# Side-chain replacements in a nanobody against a winged helix-turn-helix protein

The target was a winged helix-turn-helix domain-containing protein from *Desulfonema limicola*.

Target sequence: MKVLRKTRKELIKKASALVKEQKESLKAIKAQLEQGAKTVPEVSEAAGMPADQVLWFMSAMKKYGEIIEAGKDGSFYRYALAGGGSEK

Starting nanobody, numbered sequentially along the chain: QVQLQESGGGLVQAGGSLRLSCAASGTISSSDLDGWYRQAPGKQREWVAGIISETSIHYADFVKGRFTISRDNAKNTVFLQMNSLKPEDTAVYYCNRLDLRSSKGRGPWGKGTQVTVSS

The two are predicted to dock like this:
Amino acid sequence: MKVLRKTRKELIKKASALVKEQKESLKAIKAQLEQGAKTVPEVSEAAGMPADQVLWFMSAMKKYGEIIEAGKDGSFYRYALAGGGSEK
Amino acid sequence: QVQLQESGGGLVQAGGSLRLSCAASGTISSSDLDGWYRQAPGKQREWVAGIISETSIHYADFVKGRFTISRDNAKNTVFLQMNSLKPEDTAVYYCNRLDLRSSKGRGPWGKGTQVTVSS
């Protein structure tokens, strides 16, 4: 059936798009943090991602040393990118 | 190259339970981000749950305590226990692993497993 074949092809295409979207989510979070230290809600709003998903990514980035806690804003930590590129 | 294989989907009545598994094959280092996503026909993919090495577990708001993500590092397997299933949970469920420490850590998506919840 032409309709069934189209649906199967769309599922395969969407699976490939999910891999690309994961990388874009990481890039969006990093782009926000390049602007300065931010909280999870600030990144969530600017990147258009659910706050819990942002927290999931940023918790992993913190665990592996890509971001650090850079102070506190009320009940939320502010996070900054750890170290820059090569320095002086 | 790591391959991911989802299993455990099926047809279940509303209120029922299913346990999804995501088995990794090939050479695996310690996992970083393991997550479950779902996609219903005609809808955008949505994130369901994510785990970071057992110490940090996160759920989408719509889960509301009904699903539990877990991981068995010894078996390189991630699970999603789905309880109190609703018809709106009908979707293809995908797992994904992303290794933030490796430029090769682009985790492959599995082919998915169909979950169908009848009213």

All structures and binding effects were computed rather than measured, and they may be mistaken.

## D32→M/H58→R

Placed in the starting sequence, D32→M/H58→R seemed highly unfavorable to predicted binding. In CDR1, D32 had only grazed target Y64, while H58 in CDR2 had packed against target L55 and W56. The mutant could not be placed reliably on the target. A flexible, charged arginine may have suited that hydrophobic patch less well than a compact ring, although the methionine could also have been responsible.

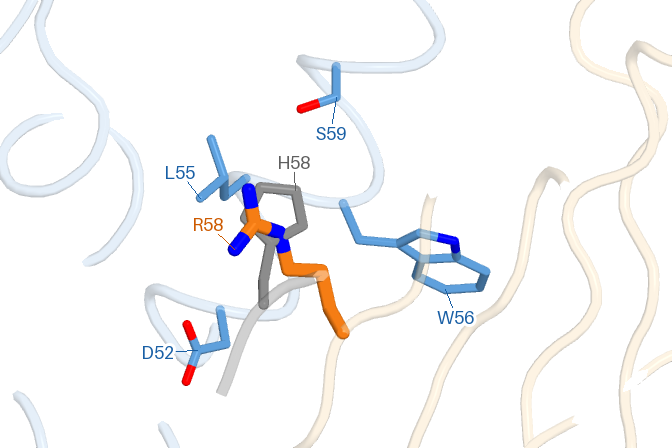
Binder H58→R near target L55 and W56, with the old side chain gray, the new one orange and target residues blue. Here and below, any dashes link polar atoms that lie close in one sampled model; a bond that most other predictions lack is treated as absent in the text.

## G50→D/Y59→W/G107→L

Applied to the parent sequence, G50→D/Y59→W/G107→L strongly disfavored modelled binding. Binder G50, Y59 and G107 had lightly touched target W56, D52 and V19, respectively, and no dependable pose remained. Each replacement added bulk, and the aspartate also brought a charge toward an aromatic ring, so several explanations were possible.

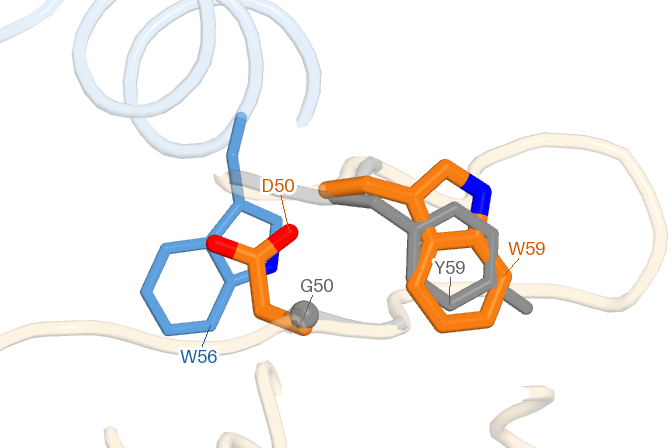
Binder G50→D/Y59→W near target W56, superimposed on the parent pose.

## L33→A/G50→L

The mutant L33→A/G50→L was predicted to be far worse than the parent sequence. L33 in CDR1 had packed against target W56, F57 and A60, and the mutant had no well-defined binding mode. Alanine probably left that hydrophobic surface poorly covered, while leucine at binder position 50 may have crowded target W56.

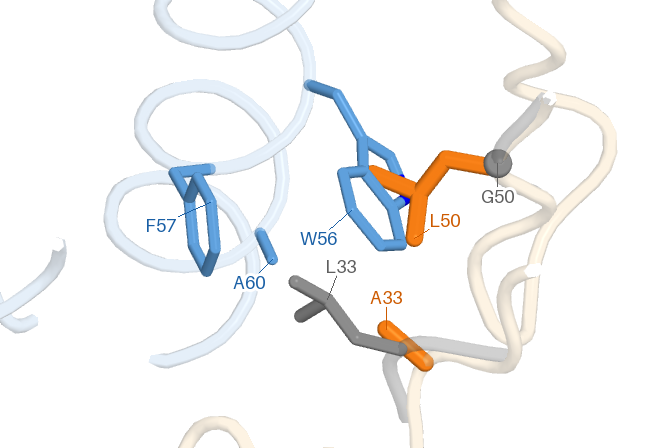
Binder L33→A/G50→L with target W56, F57 and A60, overlaid on the parent pose.

## L33→G/L98→F/S102→N

After L33→G/L98→F/S102→N, the modelled interface was plausibly less stable. Glycine removed the side chain covering target W56, F57 and A60, and phenylalanine put a rigid ring where L98 of CDR3 had met target L26. Binder S102 had made no lasting contact. The mutant's placement was uncertain, but the two altered packing positions were the likelier causes.

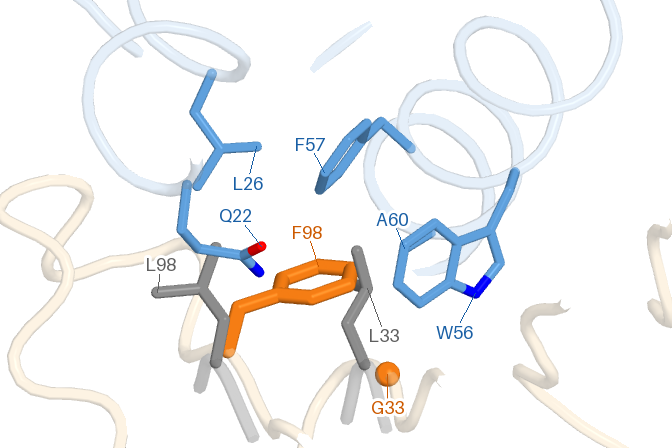
Binder L98→F and L33→G with target L26, W56, F57 and A60.

## S31→V/L33→Y/I51→Q

Predicted affinity after S31→V/L33→Y/I51→Q was greatly reduced. Binder S31 and I51 had only brushed target Y64 and W56, respectively. Tyrosine may have been too large or polar for the site that L33 had occupied, but without a trustworthy pose its effect could not be separated from the others.

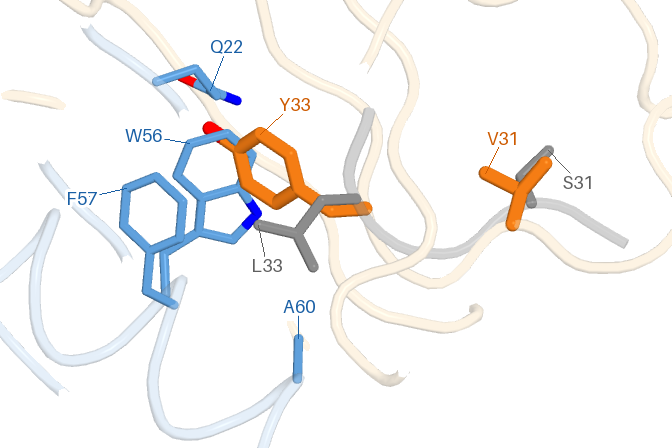
Binder L33→Y/S31→V with target W56, F57 and A60, superimposed on the parent pose.

## S30→D/I52→V

The predicted binding outlook for S30→D/I52→V was positive. In CDR1, S30 had had no steady partner, whereas D30 just reached target Y64. In CDR2, I52 had packed against target W56, S59 and A60, while valine, one carbon smaller, retained only A60. Such reduced packing did not explain the gain, though a smaller residue might have let nearby loops settle more comfortably. Both replacements entered the parent sequence.

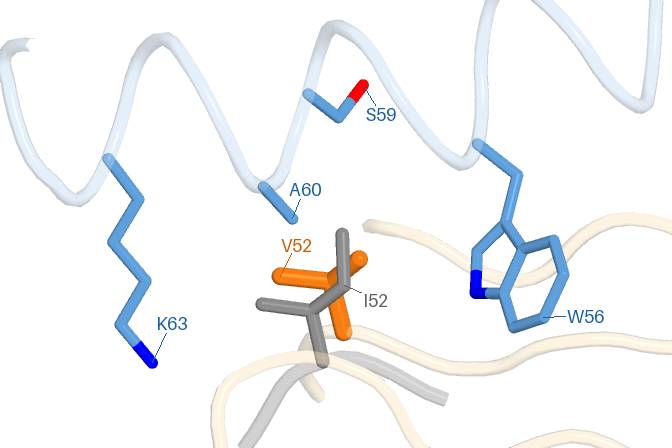
Binder I52→V near target W56, S59 and A60.

## G50→R

In the new parent sequence, G50→R appeared very unfavorable to computed binding. This single replacement was enough to leave the nanobody without a credible pose. Glycine has no side chain, and its faint contact with target W56 probably marked space that the indole ring needed. Crowding would also fit the earlier mutants carrying aspartate or leucine here.

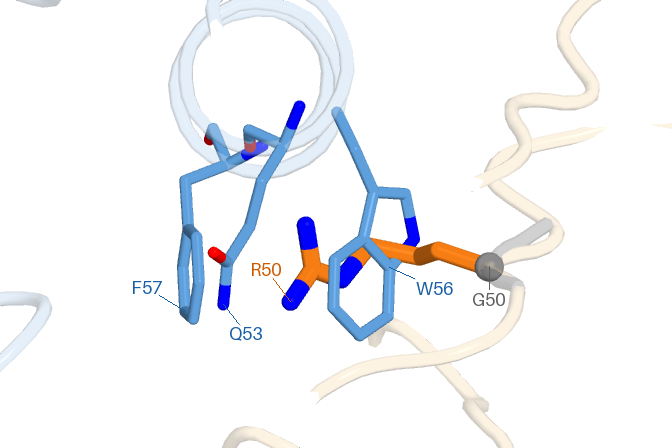
Binder G50→R with target Q53, W56 and F57, overlaid on the parent pose.

## D34→I/H58→S

Introducing D34→I/H58→S into the parent sequence heavily disfavored predicted binding. D34 in CDR1 had lain at the edge of target W56, and serine was probably too short to reproduce the packing of binder H58 against target L55 and W56. No reliable complex emerged. As with arginine at position 58, an accompanying replacement prevented a firm assignment.

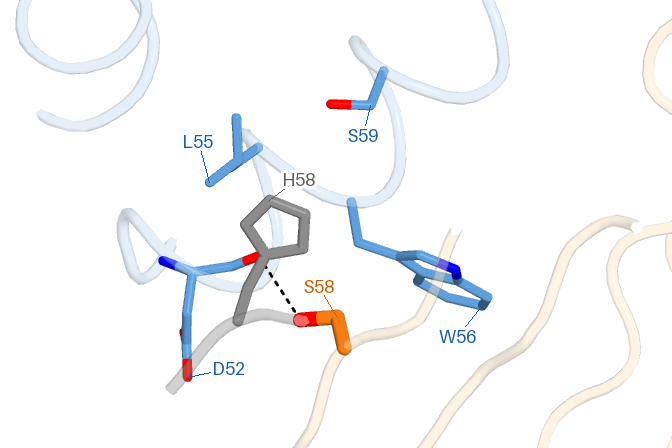
Binder H58→S near target L55 and W56.

## L33→I/L100→I/S103→T

Compared with the parent sequence, L33→I/L100→I/S103→T was predicted to bind better. Binder I33 kept target W56 and F57 but no longer packed on A60. In CDR3, I100 added target Y64 to the L26, A60 and M61 contacts of leucine, and T103 skimmed target K23, K27 and K30, where serine had made no steady contact. Binder D30 also gained a backbone hydrogen bond to target Y64.

Isoleucine has the size of leucine but branches nearer the backbone, so the gain may have reflected a better match of shape. All three replacements were carried forward, their separate contributions unknown.

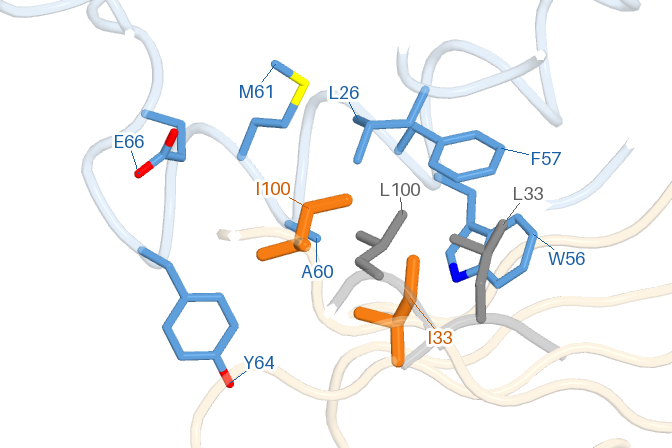
Binder L100→I and L33→I with target L26, W56, F57, A60, M61 and Y64.

## D30→S/I51→S/N96→D

With D30→S/I51→S/N96→D, the computed interface was plausibly much less stable. Binder D30 had supplied the backbone hydrogen bond to target Y64, I51 had grazed target W56, and N96 in CDR3 had packed against and hydrogen-bonded to target Q22. The mutant's pose was unresolved. Aspartate lacks the donor group of asparagine, which may have spoiled the Q22 pairing, and serine at 51 may have supported CDR2 less well.

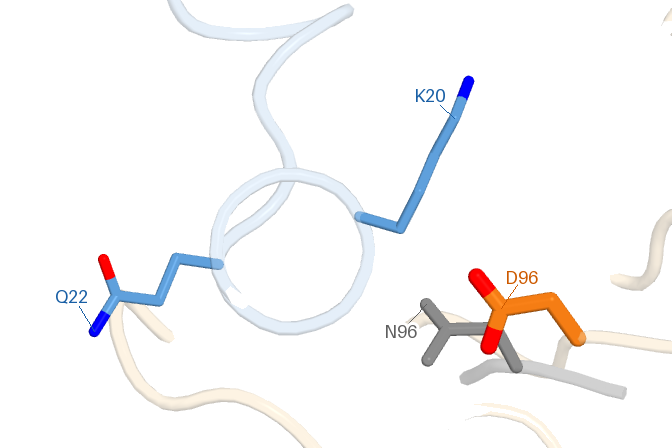
Binder N96→D near target K20 and Q22.

## S53→D

Predicted affinity improved after S53→D. Serine in CDR2 had scarcely reached target K63, whereas aspartate formed a salt bridge with it. A different salt bridge, between binder K64 and target D52, was lost. Because this replacement was made alone, the gain could be assigned to it, most plausibly through pairing a carboxylate with the lysine's positive charge. D53 joined the parent sequence.

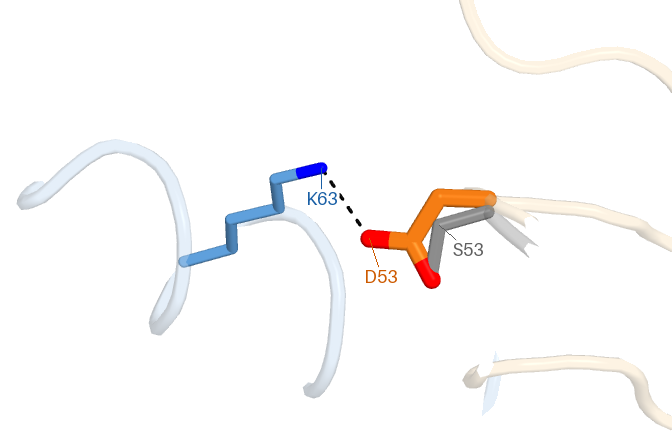
Binder S53→D beside target K63.

## D30→S/I33→L

For the double reversion D30→S/I33→L, the computed binding outlook was negative. Binder S30 lost the backbone hydrogen bond to target Y64. Position 33 met target W56, F57 and A60 with either side chain, yet binder S31 stopped packing on Y64 and binder L98 left target L26 and F57.

New hydrogen bonds, from binder D32 to target Y64 and from binder S56 to target S59, evidently did not compensate. The result supported keeping D30 and I33 as a pair, without showing which mattered more.

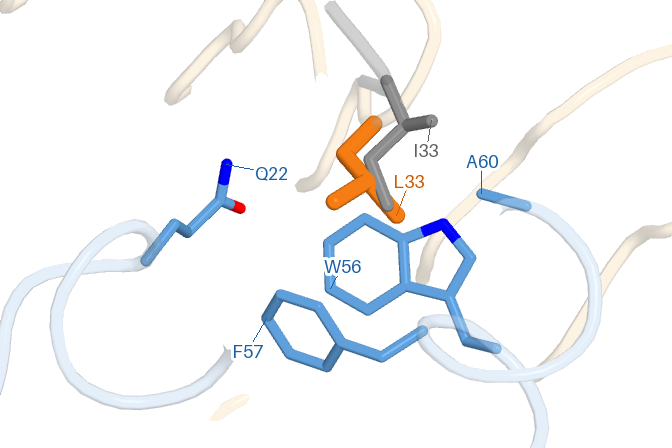
Binder I33→L with target W56, F57 and A60.

## R101→K/S102→G

In the parent sequence, R101→K/S102→G seemed markedly unfavorable to modelled binding. R101 in CDR3 had packed against target Y64 and E66. Lysine kept Y64 and hydrogen-bonded to its backbone but lost E66, while glycine gave up the light touch of binder S102 on target L26.

The pose shifted. Binder I33 exchanged target F57 for Y64, V52 gained target S59 and K63, and the backbone hydrogen bonds from D30 to target Y64 and I51 to target W56 disappeared. Preserving the charge had not sufficed, perhaps because arginine's flat guanidinium group mattered or because glycine loosened the loop.

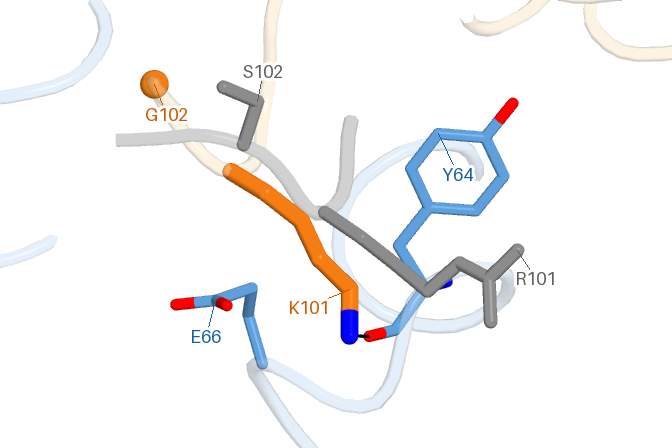
Binder R101→K/S102→G near target Y64 and E66, with the parent laid onto the mutant's pose.

## G50→F/I51→R/R101→Y

Applied to the parent sequence, G50→F/I51→R/R101→Y sharply disfavored predicted binding. Phenylalanine introduced bulk beside target W56, arginine replaced the binder residue whose backbone hydrogen-bonded to W56, and tyrosine removed a positive charge near target E66. No convincing pose was found. Given G50→R, crowding at position 50 might have sufficed, so little could be inferred about the other two.

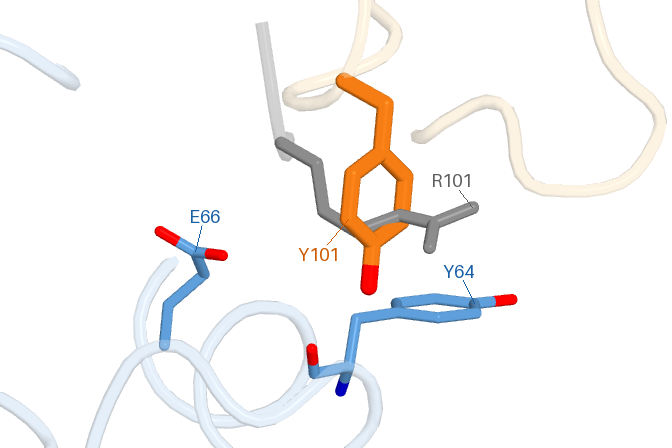
Binder R101→Y near target Y64 and E66, superimposed on the parent pose.

## S31→L/I33→F/P108→H

The mutant S31→L/I33→F/P108→H fell far below the parent sequence in predicted binding. Binder L31 still packed on target Y64, F33 still met target W56, F57 and A60, and position 108 remained without a steady contact. Elsewhere, binder I51 lost its backbone hydrogen bond to W56, L98 left F57, and R101 left Y64, although the salt bridge from binder K64 to target D52 returned. The larger CDR1 side chains may have kept their own partners while displacing their neighbors.

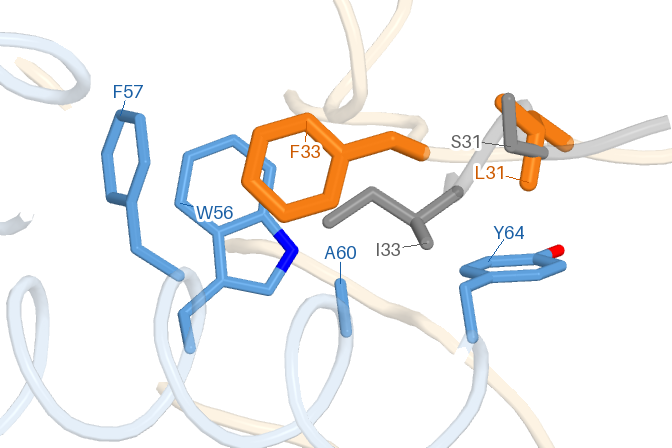
Binder I33→F and S31→L with target W56, F57, A60 and Y64.

## V52→W/H58→T/P108→L

After V52→W/H58→T/P108→L, the predicted interface was plausibly far less stable. Binder V52 had rested on target A60, H58 had covered target L55 and W56, and P108 had had no regular partner. The mutant could not be positioned with confidence. Tryptophan may have overfilled a site suited to valine, while threonine lacked histidine's ring, and either could have contributed.

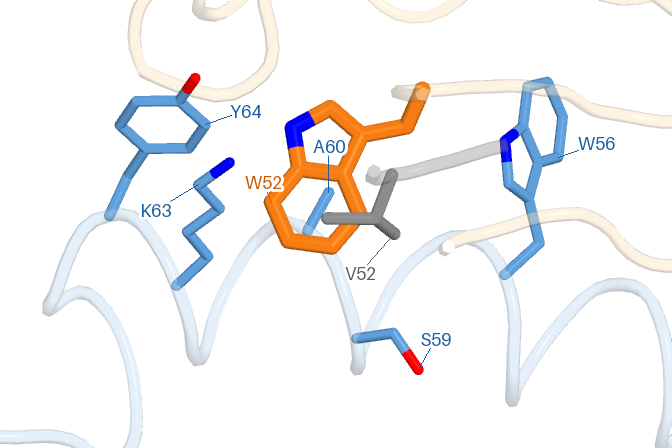
Binder V52→W near target W56, S59, A60 and K63.

## The resulting nanobody and its target

The best design carried S30→D/L33→I/I52→V/S53→D/L100→I/S103→T. It was predicted to bind far better than the starting nanobody, although confidence in its interface was only moderate.

Final sequence: QVQLQESGGGLVQAGGSLRLSCAASGTISDSDIDGWYRQAPGKQREWVAGIVDETSIHYADFVKGRFTISRDNAKNTVFLQMNSLKPEDTAVYYCNRLDIRSTKGRGPWGKGTQVTVSS

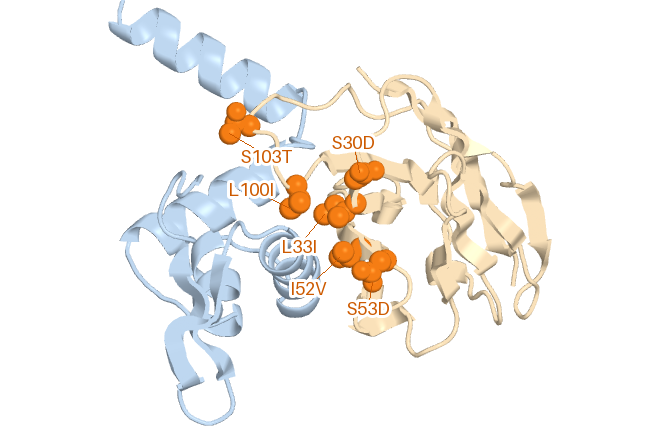
The whole final complex, with the target pale blue, the binder pale orange and side chains that differ from the start as orange spheres.

The predictions favored medium-sized aliphatic side chains over the target's hydrophobic helical surface. Binder I33 covered target W56, F57 and A60, V52 met A60, L98 met L26 and F57, and I100 spanned L26, A60, M61 and Y64. Target W56 was further enclosed by framework W47, H58 and a hydrogen bond from the I51 backbone, with glycine at binder position 50 apparently leaving it room.

Around this core, the models favored an acidic residue at binder position 53 opposite target K63. They also supported keeping binder D30, S31 and R101 around target Y64, with R101 reaching E66, and binder N96 and W109 against target Q22. Framework D61 remained near the like charge of target D52, an untested liability.

The clearest predicted penalty came from arginine at binder position 50, and the other side chains tried there pointed the same way. On the weaker evidence of combined replacements, the predictions also favored avoiding tiny or aromatic residues at 33, tryptophan at 52, and the loss of I51, H58 or R101.